Designing an antibody against a Spirochaetota molybdopterin oxidoreductase

The antibody covers a surface made mostly of loops on a molybdopterin oxidoreductase from Spirochaetota. Greasy side chains, exposed backbone and charged groups lie side by side there. All structures and outcomes here come from computation, and none from experiment.

Target, possibly one domain of the protein: MNGGRQSEGRELVCIACPVGCRLRVFQEQGEIRVQGNQCEKGDTYGREELLAPRRVVTATVRLAGSALRRLPVKTHRPLPREHITALLTEASRLEVQAPVARGQVLLGDFLGTGVDLVATRTVPAYDR

Starting antibody variable domains: VH: QVQLQQSGPGLVKPSGTLSLTCAVSGASISDDNYWSWVRQSPGRGLEWIGGILSSGAANYSPSLKSRVTMSVDQPKNQFSLHLTSVTAADTAVYYCARRDGRNTYWGQGTLVTVSS VL: DIQLTQSPSSLSVSVGDRVTITCRASQAINYNLAWYQQKPGKAPKLLLYAAHNLDSGVPSRFSGSGSGTDFTLTISSLQPEDFATYYCQHKNRYVFFGGGTKVEIK

The two are predicted to dock like this:
């Protein structure tokens, strides 16, 4: 079944050289293809961006003002792997005050990735 | 193309409530976006007021949190700002905004004057 | 709470000048610092994110440096379209802006 079907692909600007080519990176028949590069560095850059694994990261953060002392959290979208350690480091320093609503943003647009760290549970404050 | 259209009164009496609404077109308010309000005055520059998800989960600026609420009206595809107990210091241009990942899309701005 | 202190508050400069604007955070924020440009009557436009990275379409004369608490935006050779107000911004659970730096024609 050789349909020639292309995935939607990603558009990005190559930062590997001063030209700044606009790239389209997609899969075709199981192969990664890069269009728009003017040099070998652009092809390599496009492949690495597509192949760079992204993961939803889960963790807990300190929680104050409630019976529960740790708050479960996750990234709302997959985070690039190279930023996971930085995120977990920031999470280890974070203290959240109850009450907290499920989905509430605790770190927004982490390091310019467009990925937020959000609460996975609603936790009321003391007085209950 | 996403557009944010603001509405609400441009004059509010001291101790009153400032109320603004932002109508969203070209996107659904229920999209995975962060809906926010920012204000700007000559003496204070840009100041973030708060952000809200379509679920109603919100973060408010610590300096304003005692006086601010935000809400989402999913059927009308709108979100709103309420700021109570206003003073002259709350006179500013108010912007609604949509954060989609790293990108921010801004409303047209509404000058709100707090005056007797 | 994090406070961002920009300096200077204004600059009077000429086309071709090198412009340097600083932003100081009240506590360490790693690289989580953005720079915005705003012209009168317009919404702010993102220039740099994560302290050093140019947003798409931003000219290479703009650059950012710093980490932790001290950050710098540099315009290597000011162009006529660069007269504007510049803001630094940090995001955590909240969003913080610096007080702004107005870059004016001399």
């Amino acid at each position: 079944m050789n349909g020639g079907r292309q995935s939607e692909g990603r558009e990005l600007v190559c930062i590997a050289c001063p030209v700044g080519c606009r790239l389209r990176v997609f899969q075709e028949q199981g192969e990664i293809r890069v269009q728009g590069n003017q040099c070998e560095k652009g092809d390599t850059y496009g492949r690495e961006e597509l192949l760079a694994p992204r993961r939803v990261v889960t963790a807990t953060v300190r929680l104050a003002g409630s019976a529960l002392r740790r708050l479960p959290v996750k990234t709302h979208r997959p985070l690039p792997r190279e930023h996971i350690t930085a995120l977990l480091t920031e999470a280890s320093r974070l203290e959240v005050q109850a009450p907290v609503a499920r989905g509430q943003v605790l770190l927004g647009d982490f390091l310019g990735t467009g990925v937020d760290l959000v609460a996975t549970r609603t936790v009321p404050a003391y007085d209950r | 193309q996403v557009q944010l259209q603001q509405s609400g009164p441009g004059l509010v009496k001291p101790s009153g409530t400032l109320s603004l609404t932002c109508a969203v077109s070209g996107a659904s308010i229920s999209d995975d976006n962060y809906w926010s309000w920012v204000r700007q005055s000559p003496g204070r520059g840009l100041e973030w007021i708060g952000g809200i998800l379509s679920s109603g989960a919100a973060n408010y600026s610590p300096s304003l949190k005692s006086r601010v609420t935000m809400s989402v009206d999913q059927p009308k595809n709108q979100f709103s700002l309420h700021l109570t107990s206003v003073t002259a210091a709350d006179t500013a241009v108010y912007y609604c905004a949509r954060r989609d990942g790293r990108n921010t899309y801004w409303g047209q701005g509404t000058l709100v004057t707090v005056s007797s | 709470d994090i406070q961002l202190t920009q300096s200077p508050s204004s600059l009077s400069v000429s086309v071709g000048d090198r412009v340097t604007i600083t932003c100081r955070a009240s506590q360490a924020i790693n690289y989580n610092l953005a720079w915005y440009q705003q012209k009168p009557g317009k919404a702010p436009k993102l220039l740099l994110y994560a302290a050093h990275n140019l947003d798409s379409g931003v000219p290479s004369r703009f650059s950012g440096s710093g980490s932790g608490t001290d950050f710098t935006l540099t315009i290597s050779s000011l162009q006529p379209e660069d007269f504007a107000t510049y803001y630094c911004q940090h995001k955590n659970r909240y969003v913080f802006f610096g007080g702004g730096t107005k870059v004016e024609i001399k």

Numbering is sequential along each chain. At the start, the heavy chain meets the target's Arg77, Gln104, Val105, Asp109, Gly112 and Asp116, while the light chain follows the target loop from Leu106 to Gly112. Each mutant is built on and compared with the current lead, initially this starting design.

Q: What happens with heavy-chain aspartate 32 to leucine and light-chain tyrosine 49 to tryptophan?

A: The mutant scores far below the lead and cannot be placed reliably on the target. Leucine cannot keep Asp32's salt bridge to target Arg77, and tryptophan may crowd target Gly112, where Tyr49 rests. Either swap could be responsible.

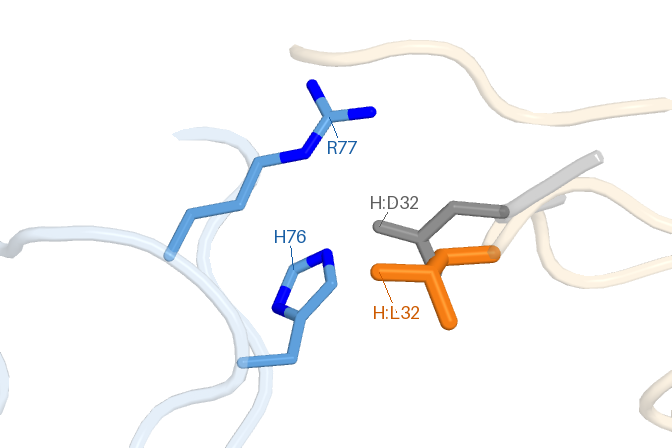
Heavy-chain aspartate 32 to leucine near target His76 and Arg77, with the old side chain gray, the new one orange and the target blue. These views use one predicted model apiece and draw its polar contacts as dashes; a bond that most other predictions lack is treated as absent in the text.

Q: What about heavy-chain threonine 104 to tyrosine with light-chain asparagine 32 to glutamine?

A: Predicted binding is stronger, and both swaps enter the lead. Asn32 only grazes target Asp109 and Leu111, whereas the longer glutamine hydrogen-bonds to the backbone of Gly108, Asp109 and Leu111 and lies against Phe110. That reach is the likely explanation, though Tyr104, which like the threonine makes no lasting contact, could help indirectly.

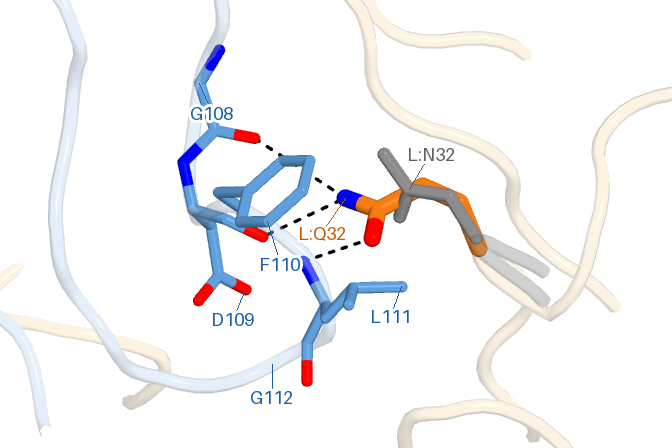
Light-chain asparagine 32 to glutamine beside target Gly108 through Gly112.

Q: How do heavy-chain tyrosine 34 to phenylalanine and arginine 102 to threonine fare?

A: They score far below the lead. Phe34 keeps the tyrosine's contact with target Val105. Thr102 retains a hydrogen bond to the target's Gly112 backbone and adds one to Asp109, but loses the arginine's packing against Gly112. A long side chain may matter more here than an extra hydrogen bond.

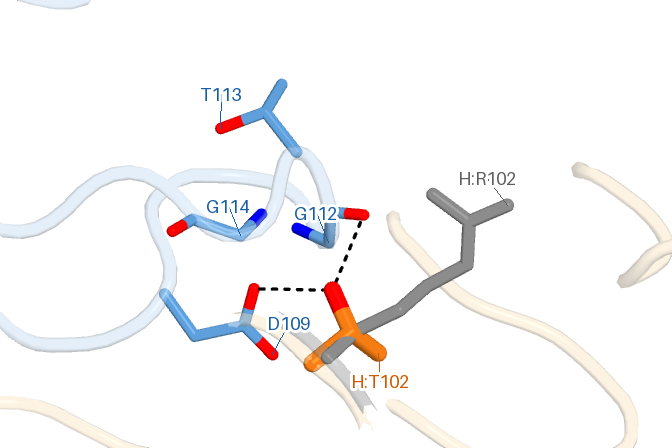
Heavy-chain arginine 102 to threonine near target Asp109 and Gly112.

Q: What follows from heavy-chain aspartate 32 to glutamate and leucine 53 to phenylalanine?

A: The score is essentially unchanged, so the lead stays. Glu32 keeps a backbone hydrogen bond with target Arg77 but loses the salt bridge, while heavy-chain Asn33 gains a hydrogen bond to that arginine. Phe53 trades the leucine's contact with target Gly103 for His76 and Val105. Gains and losses may cancel.

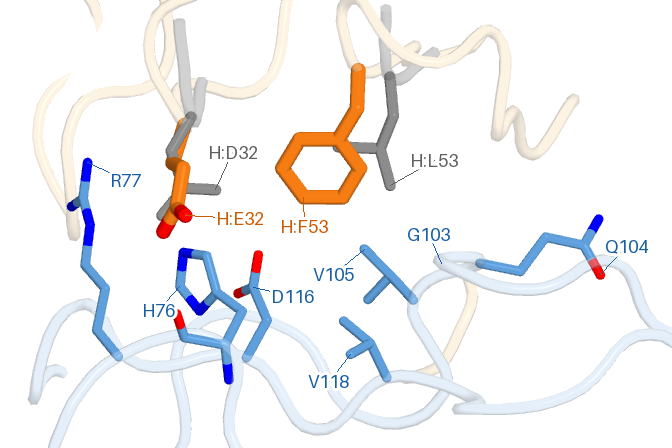
Heavy-chain leucine 53 to phenylalanine and aspartate 32 to glutamate, with target His76, Arg77, Gly103 and Val105.

Q: And heavy-chain tyrosine 34 to phenylalanine with light-chain tyrosine 31 to alanine?

A: This mutant scores level with the lead and is not adopted. Either ring at heavy-chain 34 sits against target Val105, and either residue at light-chain 31 only brushes target Leu111. Since Phe34 is tolerated here, Thr102 is the likelier cause of the earlier drop.

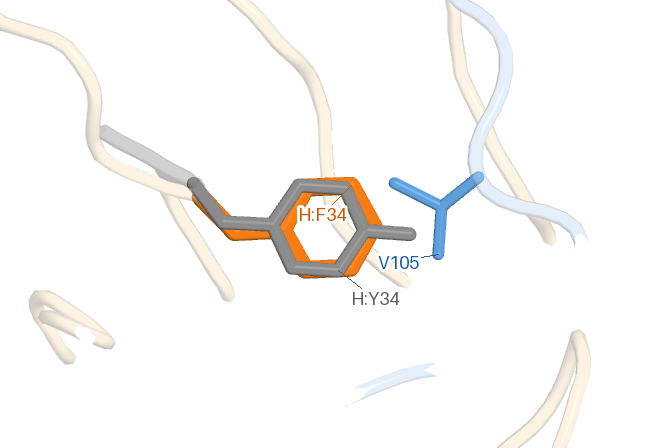
Heavy-chain tyrosine 34 to phenylalanine beside target Val105.

Q: What do light-chain glutamine 32 to valine and arginine 93 to methionine do?

A: Predicted binding is much weaker. Valine touches target Phe110 and Leu111, but its hydrocarbon side chain cannot make the glutamine's hydrogen bonds. Met93 keeps the contact with target Leu106 and adds a backbone hydrogen bond, which points suspicion toward Val32. Heavy-chain Ala58 also loses its hydrogen bond to target Gln104.

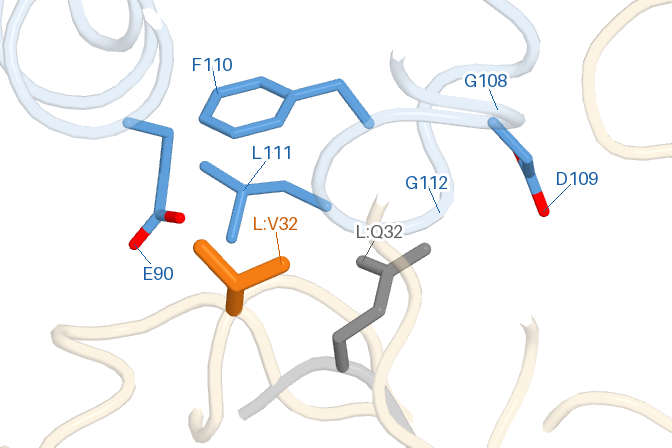
Light-chain glutamine 32 to valine beside target Gly108 through Gly112.

Q: How does heavy-chain glycine 101 to tyrosine work with heavy-chain arginine 102 to valine?

A: The pair is far inferior by the score. Where glycine hardly meets the target, tyrosine contacts Arg54, Arg77 and Val115 and hydrogen-bonds to the Pro78 backbone. Val102, however, gives up the arginine's hydrogen bond and packing at target Gly112. That loss may dominate, or the antibody loop may need glycine's flexibility.

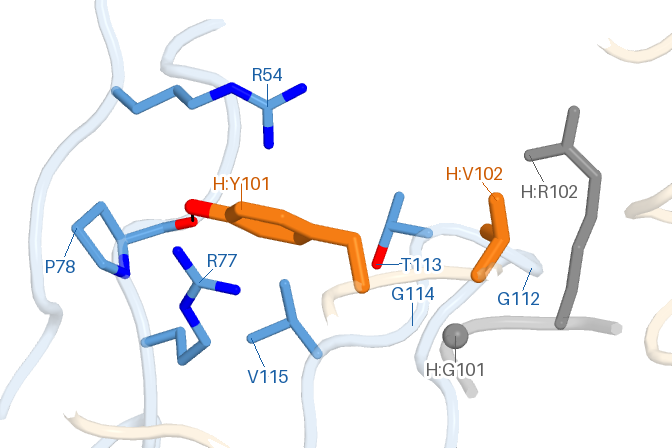
Heavy-chain glycine 101 to tyrosine and arginine 102 to valine, with target Arg54, Arg77, Pro78, Gly112 and Val115.

Q: What comes of heavy-chain glycine 101 to threonine and light-chain tyrosine 49 to tryptophan?

A: The score falls far below the lead's, and no dependable binding arrangement emerges. Branched threonine may restrict the loop, or tryptophan may be too bulky beside target Gly112. Both mutants carrying Trp49 fare this way, although each has another swap.

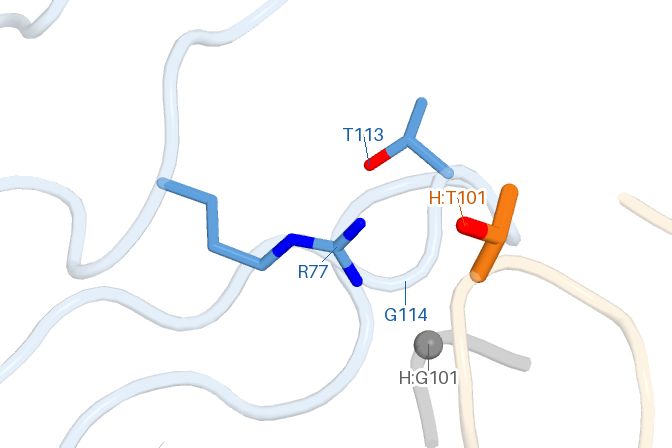
Heavy-chain glycine 101 to threonine near target Arg77, Thr113 and Gly114.

Q: What about heavy-chain asparagine 59 to histidine and arginine 99 to glutamate?

A: Predicted binding is far weaker, with the antibody's placement uncertain. In the lead, Asn59 hydrogen-bonds to target Gln104 and the Val105 backbone, and Arg99 forms a salt bridge with target Asp116. Glutamate would probably repel that aspartate, and histidine may not match the amide's geometry.

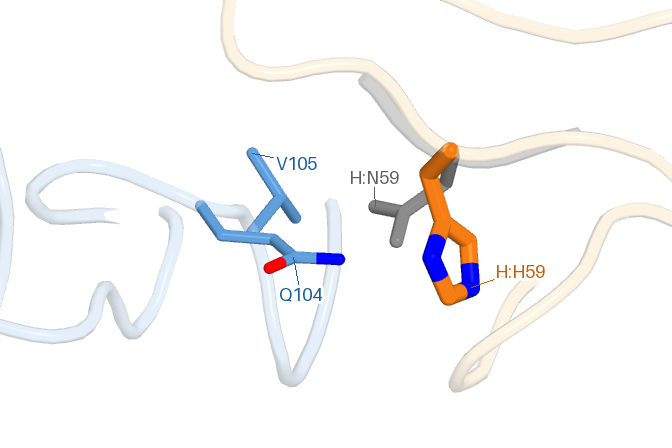
Heavy-chain asparagine 59 to histidine, overlaid on the earlier design's pose, near target Gln104 and Val105.

Q: Where do heavy-chain aspartate 32 to tryptophan and light-chain asparagine 92 to leucine land?

A: They score below the lead. Trp32 lies against target His76 and Asp116 but forfeits both the salt bridge and the hydrogen bond to Arg77. Leu92 preserves the backbone hydrogen bond with target Gly108 and adds contact with Leu107 and Phe110. The added packing apparently does not repay the loss at Arg77.

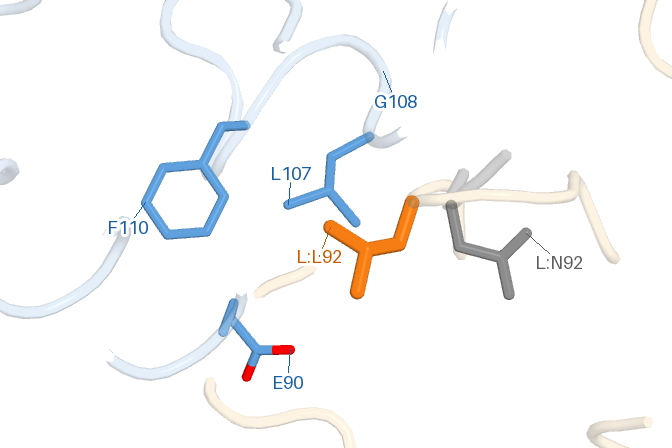
Light-chain asparagine 92 to leucine near target Leu107, Gly108 and Phe110.

Q: What results from heavy-chain arginine 99 to histidine and glycine 101 to leucine?

A: This mutant is inferior by the score. Shorter, mostly neutral histidine loses the salt bridge to target Asp116, while Leu101 presses against target Arg77, Gly114 and Val115. The antibody shifts: heavy-chain Tyr34 leaves target Val105 for His76 and Asp116, and heavy-chain Ala57 and Ala58 release Gln104. Either swap could drive that movement.

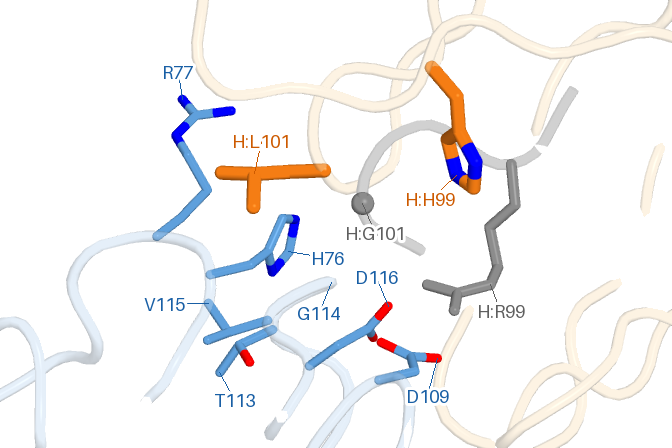
Heavy-chain glycine 101 to leucine and arginine 99 to histidine, with target Arg77, Gly114, Val115 and Asp116.

Q: How about light-chain glutamine 32 to serine and alanine 50 to leucine?

A: Predicted binding is much weaker. Serine loses the glutamine's hydrogen bonds and its contact with target Phe110, only skimming Leu111. Leu50 contacts Leu111 as alanine does. Polarity without length seems insufficient at position 32, though Leu50 may contribute to the drop.

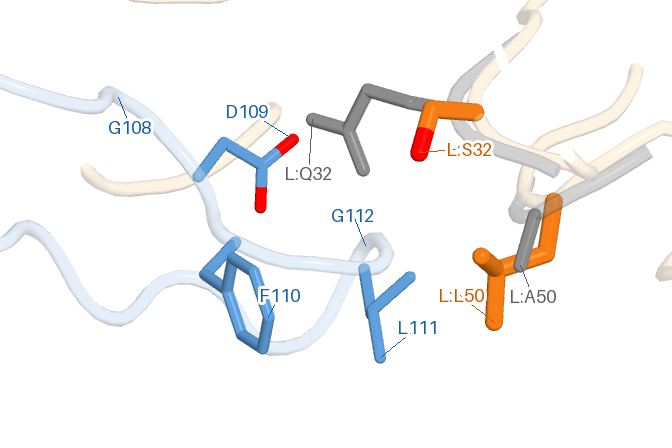
Light-chain glutamine 32 to serine and alanine 50 to leucine beside target Gly108 through Gly112.

Q: What happens with heavy-chain alanine 57 to isoleucine and light-chain lysine 91 to histidine?

A: The mutant scores far below the lead. Ile57 keeps contact with target Gln104 and adds Ala101. His91 touches target Gly108 but loses the lysine's salt bridge and packing with Asp109. The lost charge pair is the likelier cause, and new hydrogen bonds from light-chain Arg93 to the target backbone do not compensate.

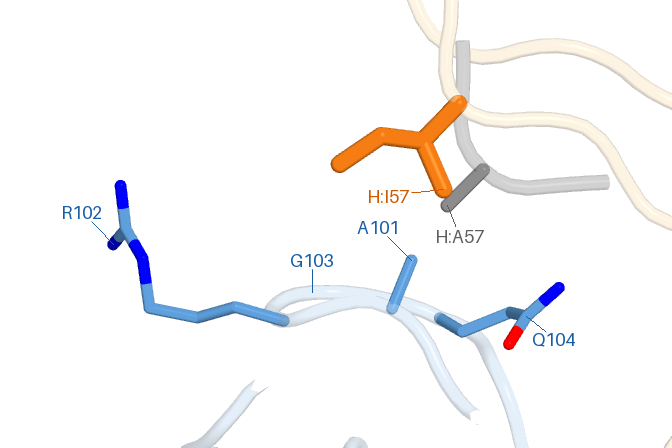
Heavy-chain alanine 57 to isoleucine near target Ala101 through Gln104.

Q: What do heavy-chain leucine 53 to tryptophan and light-chain arginine 93 to glutamine bring?

A: The pair is superior by the score and joins the lead. Leu53 simply rests on target Gly103, whereas tryptophan, with its broad ring and NH group, covers His76 and Val105 and hydrogen-bonds to the Gly103 backbone. Gln93 keeps the packing against target Leu106 and adds a backbone hydrogen bond. Heavy-chain Ala57 and Ala58 let go of target Gln104. Neither swap can be credited alone.

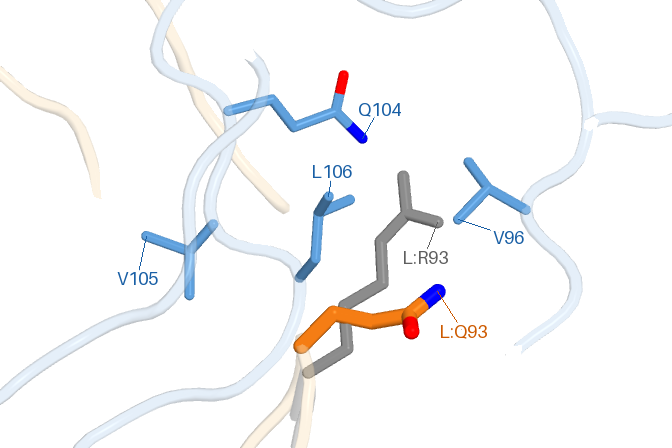
Light-chain arginine 93 to glutamine near target Gln104, Val105 and Leu106.

Q: How do heavy-chain glycine 101 to arginine and light-chain asparagine 30 to tyrosine compare?

A: Predicted binding is weaker. Arg101 brings positive charge close to target Arg77, and heavy-chain Asp100 loses its salt bridge to that residue. Tyr30 reaches the target's Glu90 and Arg93, where asparagine has no stable contact, but repulsion plausibly outweighs this gain.

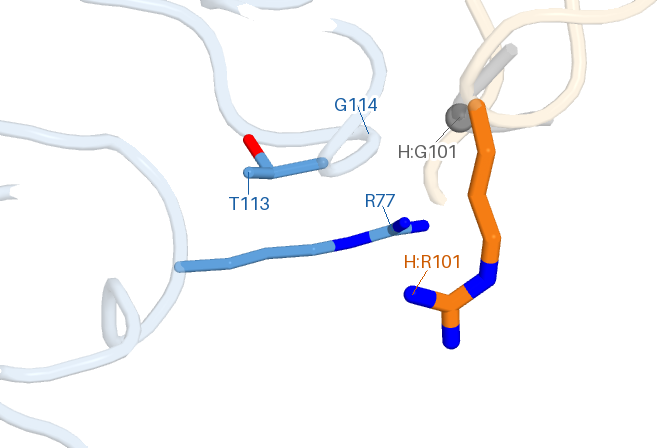
Heavy-chain glycine 101 to arginine near target Arg77, Thr113 and Gly114.

Q: And heavy-chain glycine 101 to arginine with heavy-chain asparagine 103 to leucine?

A: This mutant scores far below the lead, and its position on the target is unresolved. Repulsion from target Arg77 may again contribute. Asn103 has no lasting target contact, so contacts do not explain the larger drop, which may reflect a change in loop shape.

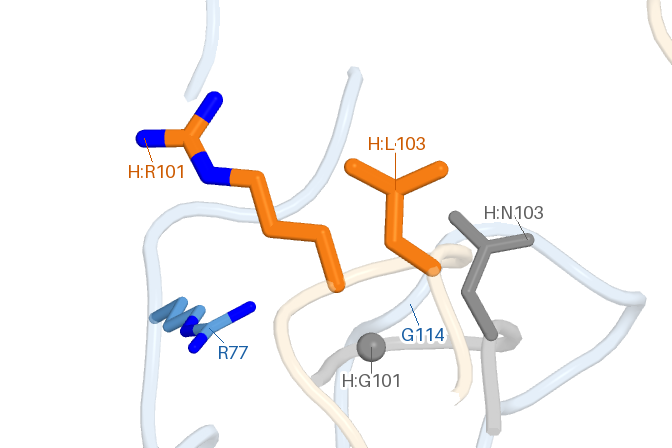
Heavy-chain glycine 101 to arginine and asparagine 103 to leucine, overlaid on the earlier design's pose, near target Arg77 and Gly114.

Q: What follows from heavy-chain tryptophan 53 to leucine and light-chain asparagine 92 to serine?

A: Predicted binding is about the same, and the lead stands. Leucine returns to target Gly103, giving up the tryptophan's hydrogen bond and its contacts with His76 and Val105. Ser92 keeps the backbone hydrogen bond with target Gly108, which needs no particular side chain. Tryptophan thus looks dispensable, hinting that light-chain Gln93 matters more, unless Ser92 masks a loss.

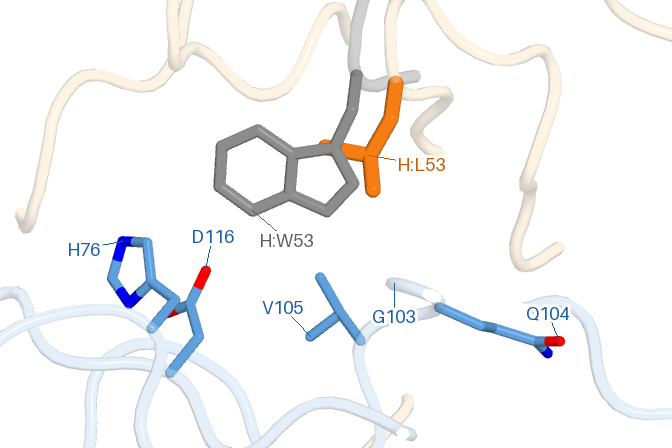
Heavy-chain tryptophan 53 to leucine near target His76, Gly103 and Val105.

The best design overall scores above the start and has a confidently predicted interface. It carries heavy-chain Trp53 and Tyr104 and light-chain Gln32 and Gln93.

Final sequences: VH: QVQLQQSGPGLVKPSGTLSLTCAVSGASISDDNYWSWVRQSPGRGLEWIGGIWSSGAANYSPSLKSRVTMSVDQPKNQFSLHLTSVTAADTAVYYCARRDGRNYYWGQGTLVTVSS VL: DIQLTQSPSSLSVSVGDRVTITCRASQAINYQLAWYQQKPGKAPKLLLYAAHNLDSGVPSRFSGSGSGTDFTLTISSLQPEDFATYYCQHKNQYVFFGGGTKVEIK

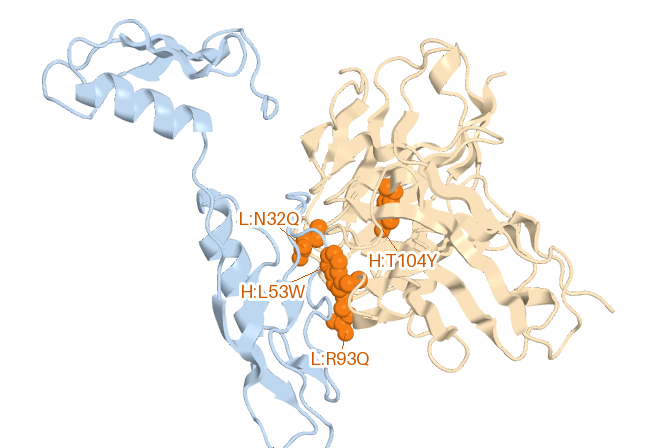
The final complex, with the target pale blue, the antibody pale orange and side chains that differ from the start as orange spheres.

The predictions favor matching this target's charges: acidic heavy-chain Asp32 and Asp100 at target Arg77, heavy-chain Arg99 at target Asp116, and light-chain Lys91 at target Asp109. They also favor long polar side chains along the target loop, with heavy-chain Arg102 at Gly112 and glutamines at light-chain 32 and 93. In the final model Gln32 packs against target Phe110 and Leu111 without its earlier hydrogen bonds, so fit may count as much as bonding.

Near target Gly103 through Val105, the favored design keeps an amide at heavy-chain 59, an aromatic ring at heavy-chain 34 and any of several hydrophobic residues at heavy-chain 53. Because the swaps come in pairs, these preferences are inferences. The predictions argue against replacing heavy-chain Gly101, placing positive charge beside target Arg77, shortening heavy-chain Arg102 or light-chain Gln32, enlarging light-chain Tyr49, and trading salt bridges for extra packing.